Antibody Variants Against a Jannaschia Response Regulatory Domain-Containing Protein

The target is a response regulatory domain-containing protein from Jannaschia: MIKTSAHAATAPLSDRIARDDRPVVLTVGFTLQRGREATAAWDDFRAEVAQSQAQAVAKMFVLRPAVVLIDLGLTDGSPLAVADFVSFRHPKARVIFVSDTAMFSDGSLFQHCANVHAHVARGMAEPDMVALIAHHAKAELQRR

The starting antibody Fv, numbered sequentially along each chain, is: VH: EVKLHQSGAELVNPGASVKISCKAPGYNLISGIIEWVKQRPGHGLEWIGEIYPSDGKTNYNEKFKDKATFTADTSSNTAYMQLSSLTSDDSAVYYCAKKGLSYWGQGTTVTVSS VL: DIELTQSPSSMYASLGERVTITCKASQDIDEYLNWFQQKPGKSPKTLIYHADNLKDGVPSRFSGSGSGQDYSLIISSLEFEDMGIYYCLQFYQPTRTFGGGTKLELK

Predicted starting complex, target first:
């Protein structure tokens, strides 16, 4: 027997916030930092981080990310192997590659992973980056 | 496109070892994952495990942990599975496959003589 | 390990018939399940991934459904080329396991 709605009605506000039903965004090889004047788009998702291929793979067995951002400069593993794993385990997740330049802007990265949805420069302004992330997280959730 | 080509059939003595190759021309092993599968008549398909050549990590089905060993040579674009201490139960067709079992090799028949 | 029980183990069906093959997991696998087809003398190939997604190039007569512990592969109108053995696979846990297979033969 599951707990009744009466229990949920008396739950503290912090318990409701702590359960966080927002779509998960996983960054691999870098950390997404919220600035002091961050936009409201940050409220549309929950950020998680992995520093390596092995950590990303392990986390994706317990997380169900809506969006996975992968640093093409990843040194502990291969960003393409991470994208391959995402395609296997979380086929509806949206992959975004991050690099110093947008060298694959003609869509060539889609040949490596069916779920690659964007390639962005690391220097993209934070509001634009976060808005893009929130857009893809929302789109992934609607396809579930 | 991904095409996986496996080494030819093996007839081996009990107690011996065999090494099956899986060549992946047109698939960059450093960016890929190779999985191995066993098929015996009457026993269906069994997942043996996988290798991530990019960081050298392997995951084995516990049933095969002391039977199979995976390696990869990214310079030759070839993955390997070694089967040790062979018995008649090891007689089967063995497949390599790309991550998610999306593309398969043609299979390698191993026959352990009685 | 998670056990997958396929039903039926074998069946006969007529051309044009709707065919349903089931796969029951020993625990909730949250749609982490793929379906494969193996034609005689050939390697297996993926039909359905993550419970209900049709792989590119697979005919639209194939579909998958299910959640929790109970999953189905459906062929809406059987064609001659659909003969073979069908397998489910769970990848909820790192150790993957296959169902026992369902052999589909023409009546």
């Amino acid at each position: 027997m599951i707990k009744t709605s009466a229990h949920a009605a008396t739950a503290p506000l912090s318990d409701r916030i702590a359960r966080d039903d927002r779509p998960v965004v996983l960054t691999v090889g870098f950390t997404l930092q919220r600035g002091r004047e961050a936009t409201a788009a940050w409220d549309d998702f929950r950020a998680e981080v992995a520093q390596s291929q092995a950590q990303a793979v392990a986390k994706m067995f317990v997380l169900r990310p809506a969006v996975v951002l992968i640093d093409l400069g990843l040194t502990d593993g291969s960003p393409l192997a991470v994208a391959d794993f995402v395609s296997f385990r979380h086929p509806k997740a949206r992959v975004i590659f991050v690099s110093d330049t947008a060298m694959f802007s003609d869509g060539s990265l889609f040949q490596h992973c069916a779920n690659v949805h964007a390639h962005v420069a690391r220097g993209m302004a934070e509001p634009d980056m976060v808005a893009l992330i929130a857009h893809h997280a929302k789109a992934e959730l609607q396809r579930r | 496109e991904v095409k996986l080509h496996q080494s030819g059939a093996e007839l081996v003595n009990p107690g011996a070892s065999v090494k099956i190759s899986c060549k992946a021309p047109g698939y960059n092993l450093i960016s890929g994952i190779i999985e191995w599968v066993k098929q015996r008549p009457g026993h269906g398909l069994e997942w043996i495990g996988e290798i991530y050549p990019s960081d050298g990590k392997t995951n084995y089905n516990e049933k095969f942990k002391d039977k199979a060993t995976f390696t990869a040579d990214t310079s030759s674009n070839t993955a390997y599975m070694q089967l040790s201490s062979l018995t008649s139960d090891d007689s089967a067709v063995y497949y390599c496959a790309k991550k998610g079992l999306s593309y398969w090799g043609q299979g390698t028949t191993v026959t352990v003589s009685s | 390990d998670i056990e997958l029980t396929q039903s039926p183990s074998s069946m006969y069906a007529s051309l044009g018939e709707r065919v349903t093959i089931t796969c029951k997991a020993s625990q909730d696998i949250d749609e982490y399940l793929n379906w494969f087809q193996q034609k005689p003398g050939k390697s297996p190939k993926t039909l359905i991934y993550h419970a209900d997604n049709l792989k590119d190039g697979v005919p639209s007569r194939f579909s998958g459904s299910g959640s929790g512990q109970d999953y189905s592969l459906i062929i809406s109108s059987l064609e001659f080329e659909d003969m073979g053995i069908y397998y489910c696979l769970q990848f909820y846990q790192p150790t993957r396991t296959f169902g026992g297979g369902t052999k589909l033969e023409l009546k």

All structures and binding outcomes here are computed, not measured.

The first variant combines VH Y27H and Y52T. Tyr27 grazes target Asp84, while Tyr52, in CDR-H2, rests against target Val57. Next to the baseline, here the starting design, it is predicted to bind far worse. No reliable complex emerges. Threonine may be too short to cover Val57, though either mutation could be responsible.

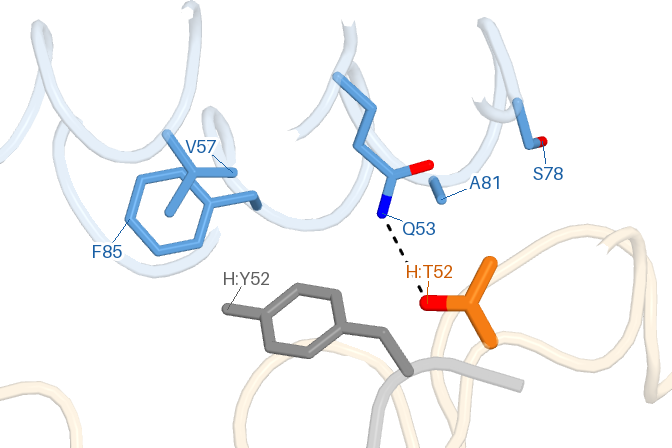
VH Y52T near target Gln53, Val57 and Phe85, with the old side chain gray, the new one orange and target residues blue. Throughout, dashed lines are the polar contacts of just the one model drawn; only those that persist from model to model count as bonds in the text.

Now take VH S54D with VL Y92W. Ser54 hydrogen-bonds to target Gln53 and touches Ser78; Tyr92 makes a backbone hydrogen bond with target Arg89. The pair makes for a much worse predicted binder. The antibody cannot be placed with confidence, perhaps because these polar contacts leave little room for larger side chains.

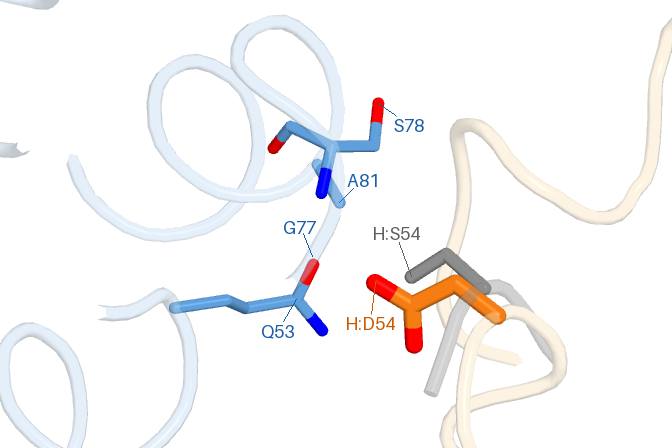
VH S54D, overlaid on the baseline complex, near target Gln53, Gly77 and Ser78.

VH Y52Q and K99Q come with VL N53D. The original residues respectively contact target Val57, lie against Phe88 and brush Lys92. The computed call is far worse, with no dependable structure. Losing the Tyr52 ring is again a suspect, since glutamine offers valine less nonpolar surface.

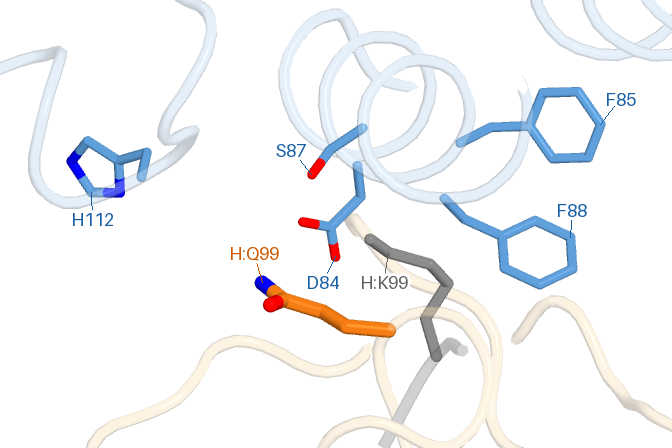
VH K99Q, overlaid on the baseline complex, near target Asp84, Phe85 and Phe88.

Consider VL Y32F, Y49F and P94N. Tyr32 lies against target Arg89 and His90, framework Tyr49 against Pro91, and Pro94 against Phe61. Set against the baseline, this variant is a roughly equivalent binder in the model. Phe32 keeps only Arg89, Phe49 and Asn94 retain their partners, and VL Asp30 loses its salt bridge to target Arg64. The rings seem to matter more than their hydroxyls, but the baseline stands.

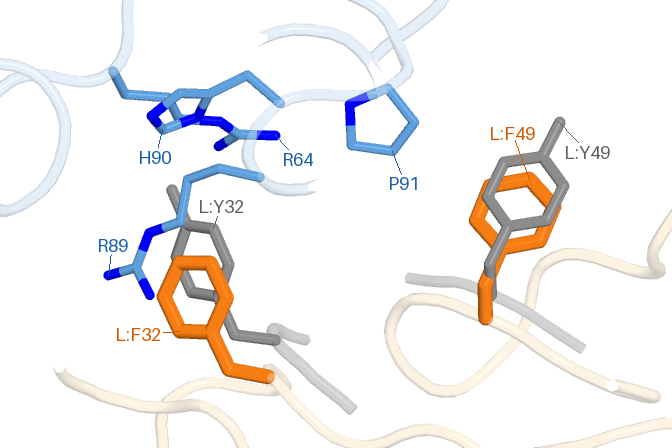
VL Y32F and Y49F beside target Arg64, Arg89, His90 and Pro91.

VH S54V and D55M replace the residues that hydrogen-bond to target Gln53, while VL Y32F alters the ring on Arg89 and His90. In silico, these mutations should sharply lower affinity. No credible complex forms. Since Y32F was just tolerated, suspicion falls on the VH pair, whose nonpolar side chains cannot replace those hydrogen bonds.

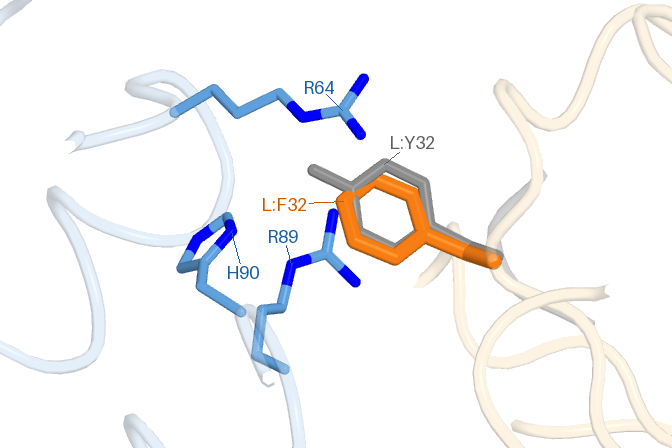
VL Y32F, overlaid on the baseline complex, near target Arg64, Arg89 and His90.

VH K99L and VL R96M change positively charged residues, in CDR-H3 and CDR-L3, that both lean on target Phe88. The modelled interaction gains strength over the baseline. Leu99 and Met96 keep that contact, and VH Leu101 now reaches target His112. Nonpolar side chains plausibly cover the ring without the cost of burying charge. Their separate contributions are unknown, and both enter the new baseline.

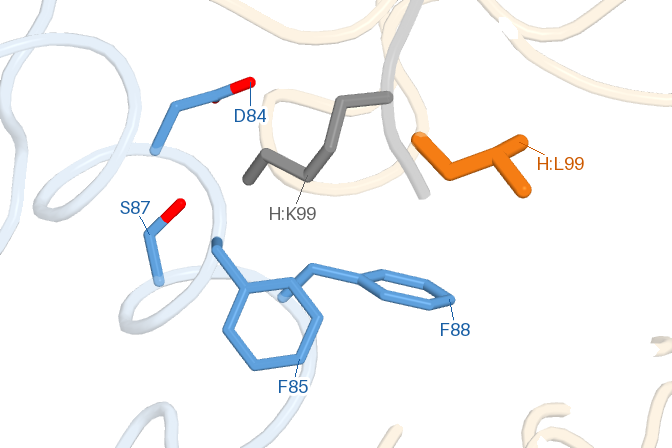
VH K99L beside target Asp84, Phe85, Ser87 and Phe88.

The next variant pairs VH S31R with VL Y32F. Ser31 touches target Leu80 and shares a backbone hydrogen bond with Ala81; Tyr32 now hydrogen-bonds to target Arg64 besides contacting Arg89 and His90. Next to the baseline, it is expected to bind about equally well. Arg31 keeps Leu80, and Phe32 gives up Arg64. Some contacts with target Ala81, Asp84 and His112 go, while VL His50 gains a hydrogen bond to the Arg89 backbone, perhaps compensating. Neither mutation is kept.

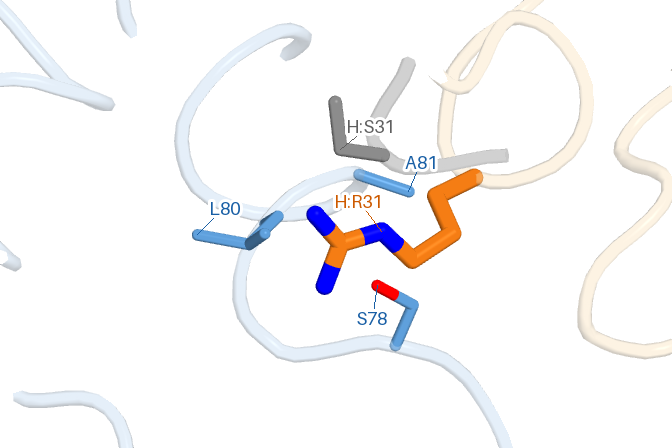
VH S31R near target Ser78, Leu80 and Ala81.

VH D55M and Y103I replace hydrogen-bond partners of target Gln53 and His112, respectively. They make for a far worse computed binder, with no trustworthy arrangement. Neither new side chain can make the original bond, and Asp55 again looks important, although Y103I may share the blame.

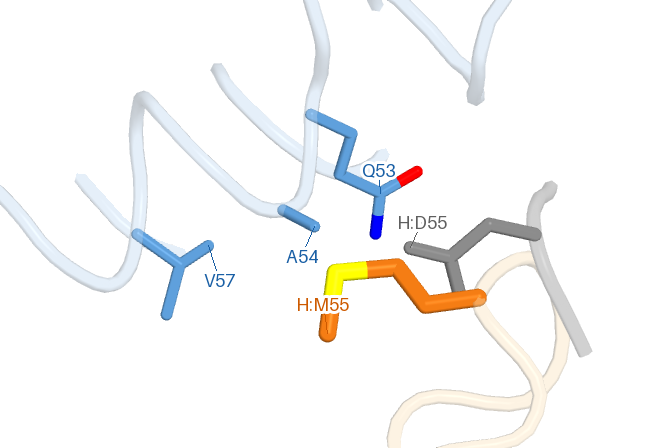
VH D55M near target Gln53, Ala54 and Val57.

VH G32R and G100E add side chains to glycines, the former grazing target Ala81 and Asp84, the latter Ser87 and Phe88. The predicted call is little difference. The antibody shifts, and Arg32 forms a salt bridge with Asp84 and a hydrogen bond to the target His112 backbone. Glu100 contacts Phe88 but brings its negative charge near Asp84. New salt bridges reach target Arg89 and Lys92, while packing at Ser78 and some at His112 is lost. Gains and costs apparently cancel, and the baseline remains.

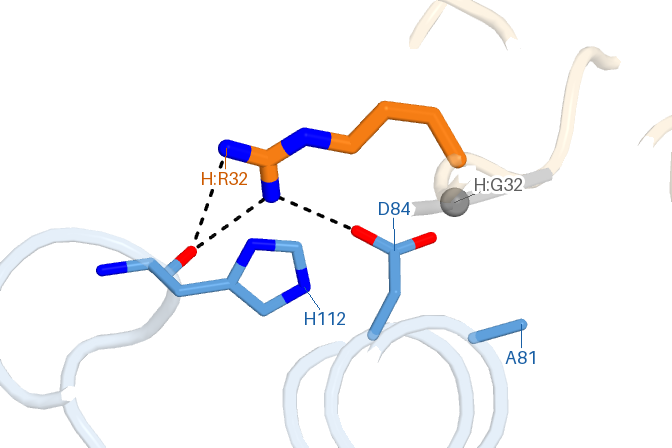
VH G32R beside target Ala81, Asp84 and His112.

Now consider VH Y27Q and I33V. Tyr27 rests on target His112; Ile33 contacts Phe85 and makes a backbone hydrogen bond with Asp84. Set against the baseline, this variant is predicted to be a much weaker binder. Its placement is uncertain. Both mutations remove nonpolar surface, but the earlier contacts hardly explain so large a drop.

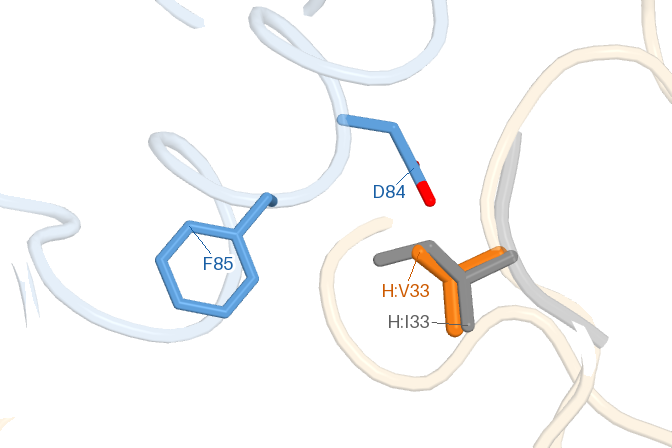
VH I33V beside target Asp84 and Phe85.

VH I33Q and G100D accompany VL Y32F. These positions contact target Asp84 and Phe85, lightly touch Ser87 and Phe88, and meet Arg64, Arg89 and His90, respectively. In silico, the combination should scarcely alter affinity. Gln33 only skims the target, Asp100 touches Phe88 while approaching the like-charged Asp84, and Phe32 loses Arg64. VL His50 again bonds to the Arg89 backbone. Close packing at VH position 33 thus seems dispensable in this setting. The baseline is unchanged.

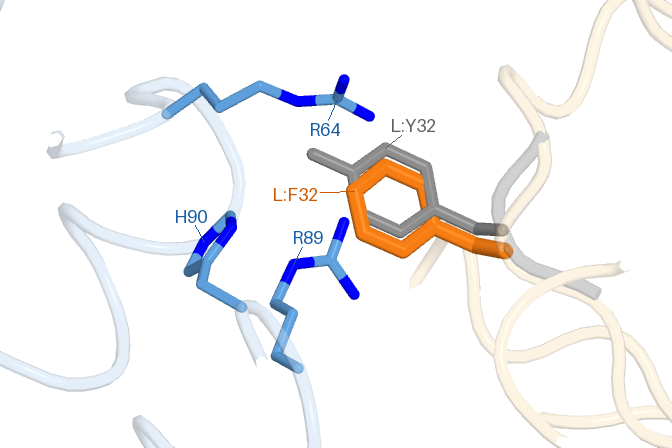
VL Y32F beside target Arg64, Arg89 and His90.

VH I33H alters the residue on target Phe85, and comes with VL Y32D and F91D. Tyr32 covers target Arg64, Arg89 and His90; Phe91 lies on Phe88 and Arg89 and makes a backbone hydrogen bond with the latter. The modelled interaction loses much of the baseline's strength, leaving no convincing complex. Aspartates might seem suited to nearby arginines, but they probably cannot replace the broad packing of aromatic rings.

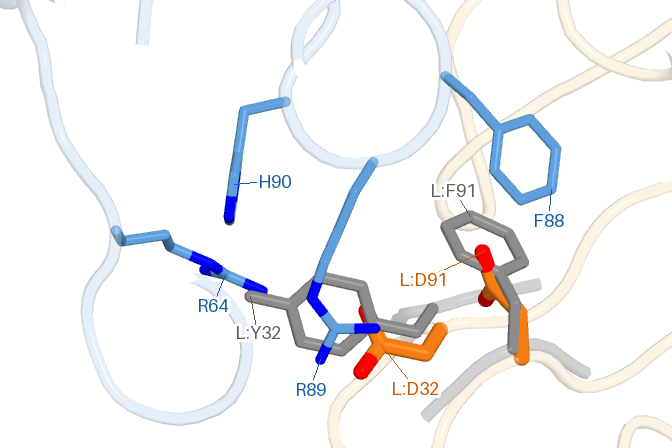
VL F91D and Y32D, overlaid on the baseline complex, near target Arg64, Phe88, Arg89 and His90.

Next come VL N53D, F91Y and P94G. Asn53 hydrogen-bonds to target Lys92, Phe91 meets Phe88 and Arg89, and Pro94 touches Phe61. Next to the baseline, this variant is predicted to bind far worse. No binding mode is well supported. A hydroxyl at position 91 may fit poorly, or glycine may loosen CDR-L3; N53D also remains a suspect.

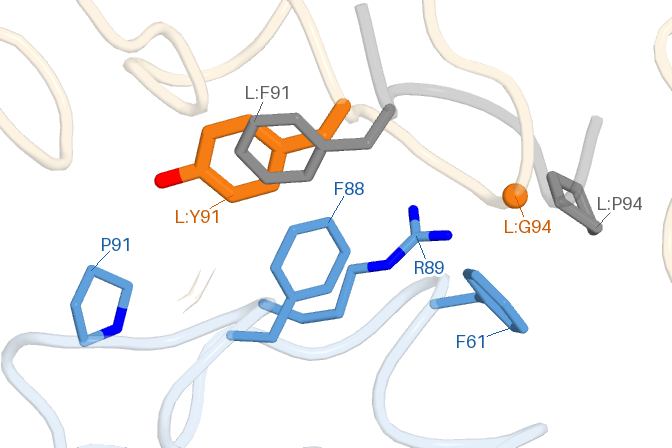
VL F91Y and P94G near target Phe61, Phe88, Arg89 and Pro91.

VH Y27L and S31D are combined with VL Y32F. Tyr27 contacts target His112, Ser31 meets Leu80 and Ala81, and Tyr32 meets Arg64, Arg89 and His90. Together they make for a better predicted binder. Asp31 keeps Leu80 and hydrogen-bonds to target Ser78, and VH Ser54 gains contact with Gly77. Leu27 only grazes His112, while Phe32 retains Arg89 and His90. A carboxylate accepting a bond from the serine hydroxyl is a plausible source of the gain, but it is not isolated. All three mutations join the baseline.

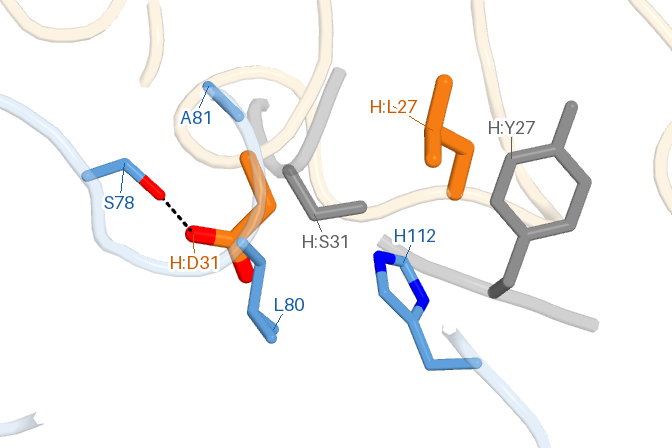
VH S31D and Y27L near target Ser78, Leu80, Ala81 and His112.

VH D55N neutralizes a hydrogen-bond partner of target Gln53, and VL F32Y restores the hydroxyl to the ring on Arg89 and His90. The computed call is far worse. The antibody shifts, Asn55 scarcely reaches Gln53, and VH Ser54 leaves target Gly77 and Ser78. Tyr32 hydrogen-bonds to His90, but VL Phe91 loses its backbone bond with Arg89. Because earlier baselines accommodated tyrosine, losing the Asp55 carboxylate is the likelier cause. Neither mutation is kept.

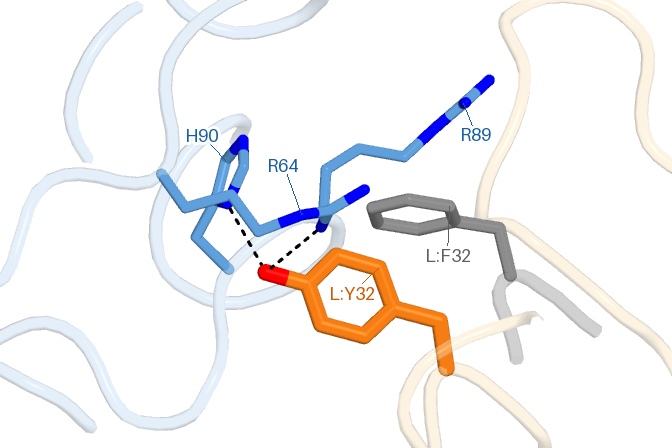
VL F32Y beside target Arg64, Arg89 and His90.

The best design carries VH Y27L, S31D and K99L with VL Y32F and R96M, and is predicted to bind far better than the start: VH: EVKLHQSGAELVNPGASVKISCKAPGLNLIDGIIEWVKQRPGHGLEWIGEIYPSDGKTNYNEKFKDKATFTADTSSNTAYMQLSSLTSDDSAVYYCAKLGLSYWGQGTTVTVSS VL: DIELTQSPSSMYASLGERVTITCKASQDIDEFLNWFQQKPGKSPKTLIYHADNLKDGVPSRFSGSGSGQDYSLIISSLEFEDMGIYYCLQFYQPTMTFGGGTKLELK

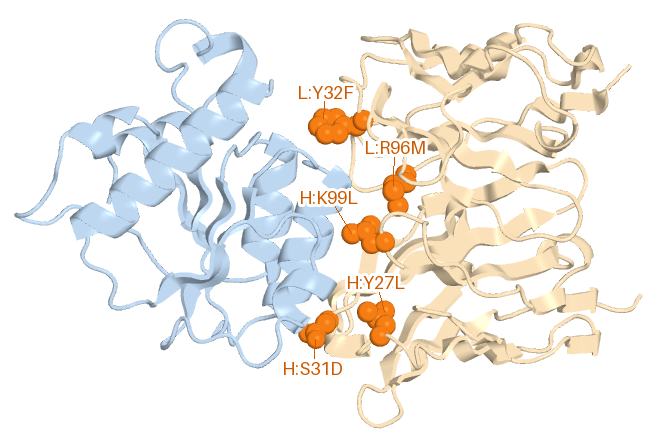
The final complex, with the target pale blue, the antibody pale orange and the changed side chains as orange spheres.

The predictions favor nonpolar cover for target Phe88, supplied by VH Leu99, VL Met96 and VL Phe91. They also favor rings against the neighboring residues: VL Phe32 on target Arg89 and His90, and VL Tyr49 and His50 on Pro91. Backbone hydrogen bonds link VL His50, Phe91 and Tyr92 with Arg89.

Elsewhere, the favored arrangement has VH Tyr52 on target Val57, VH Ser54 and Asp55 bonded to Gln53, VH Asp31 bonded to Ser78, and VH Lys98 paired with Asp84. Every variant replacing VH Tyr52, Ser54, Asp55 or VL Phe91 has much weaker predicted binding, though always alongside other mutations. The predictions therefore argue against disturbing those positions, and against assuming that extra salt bridges alone will improve a design.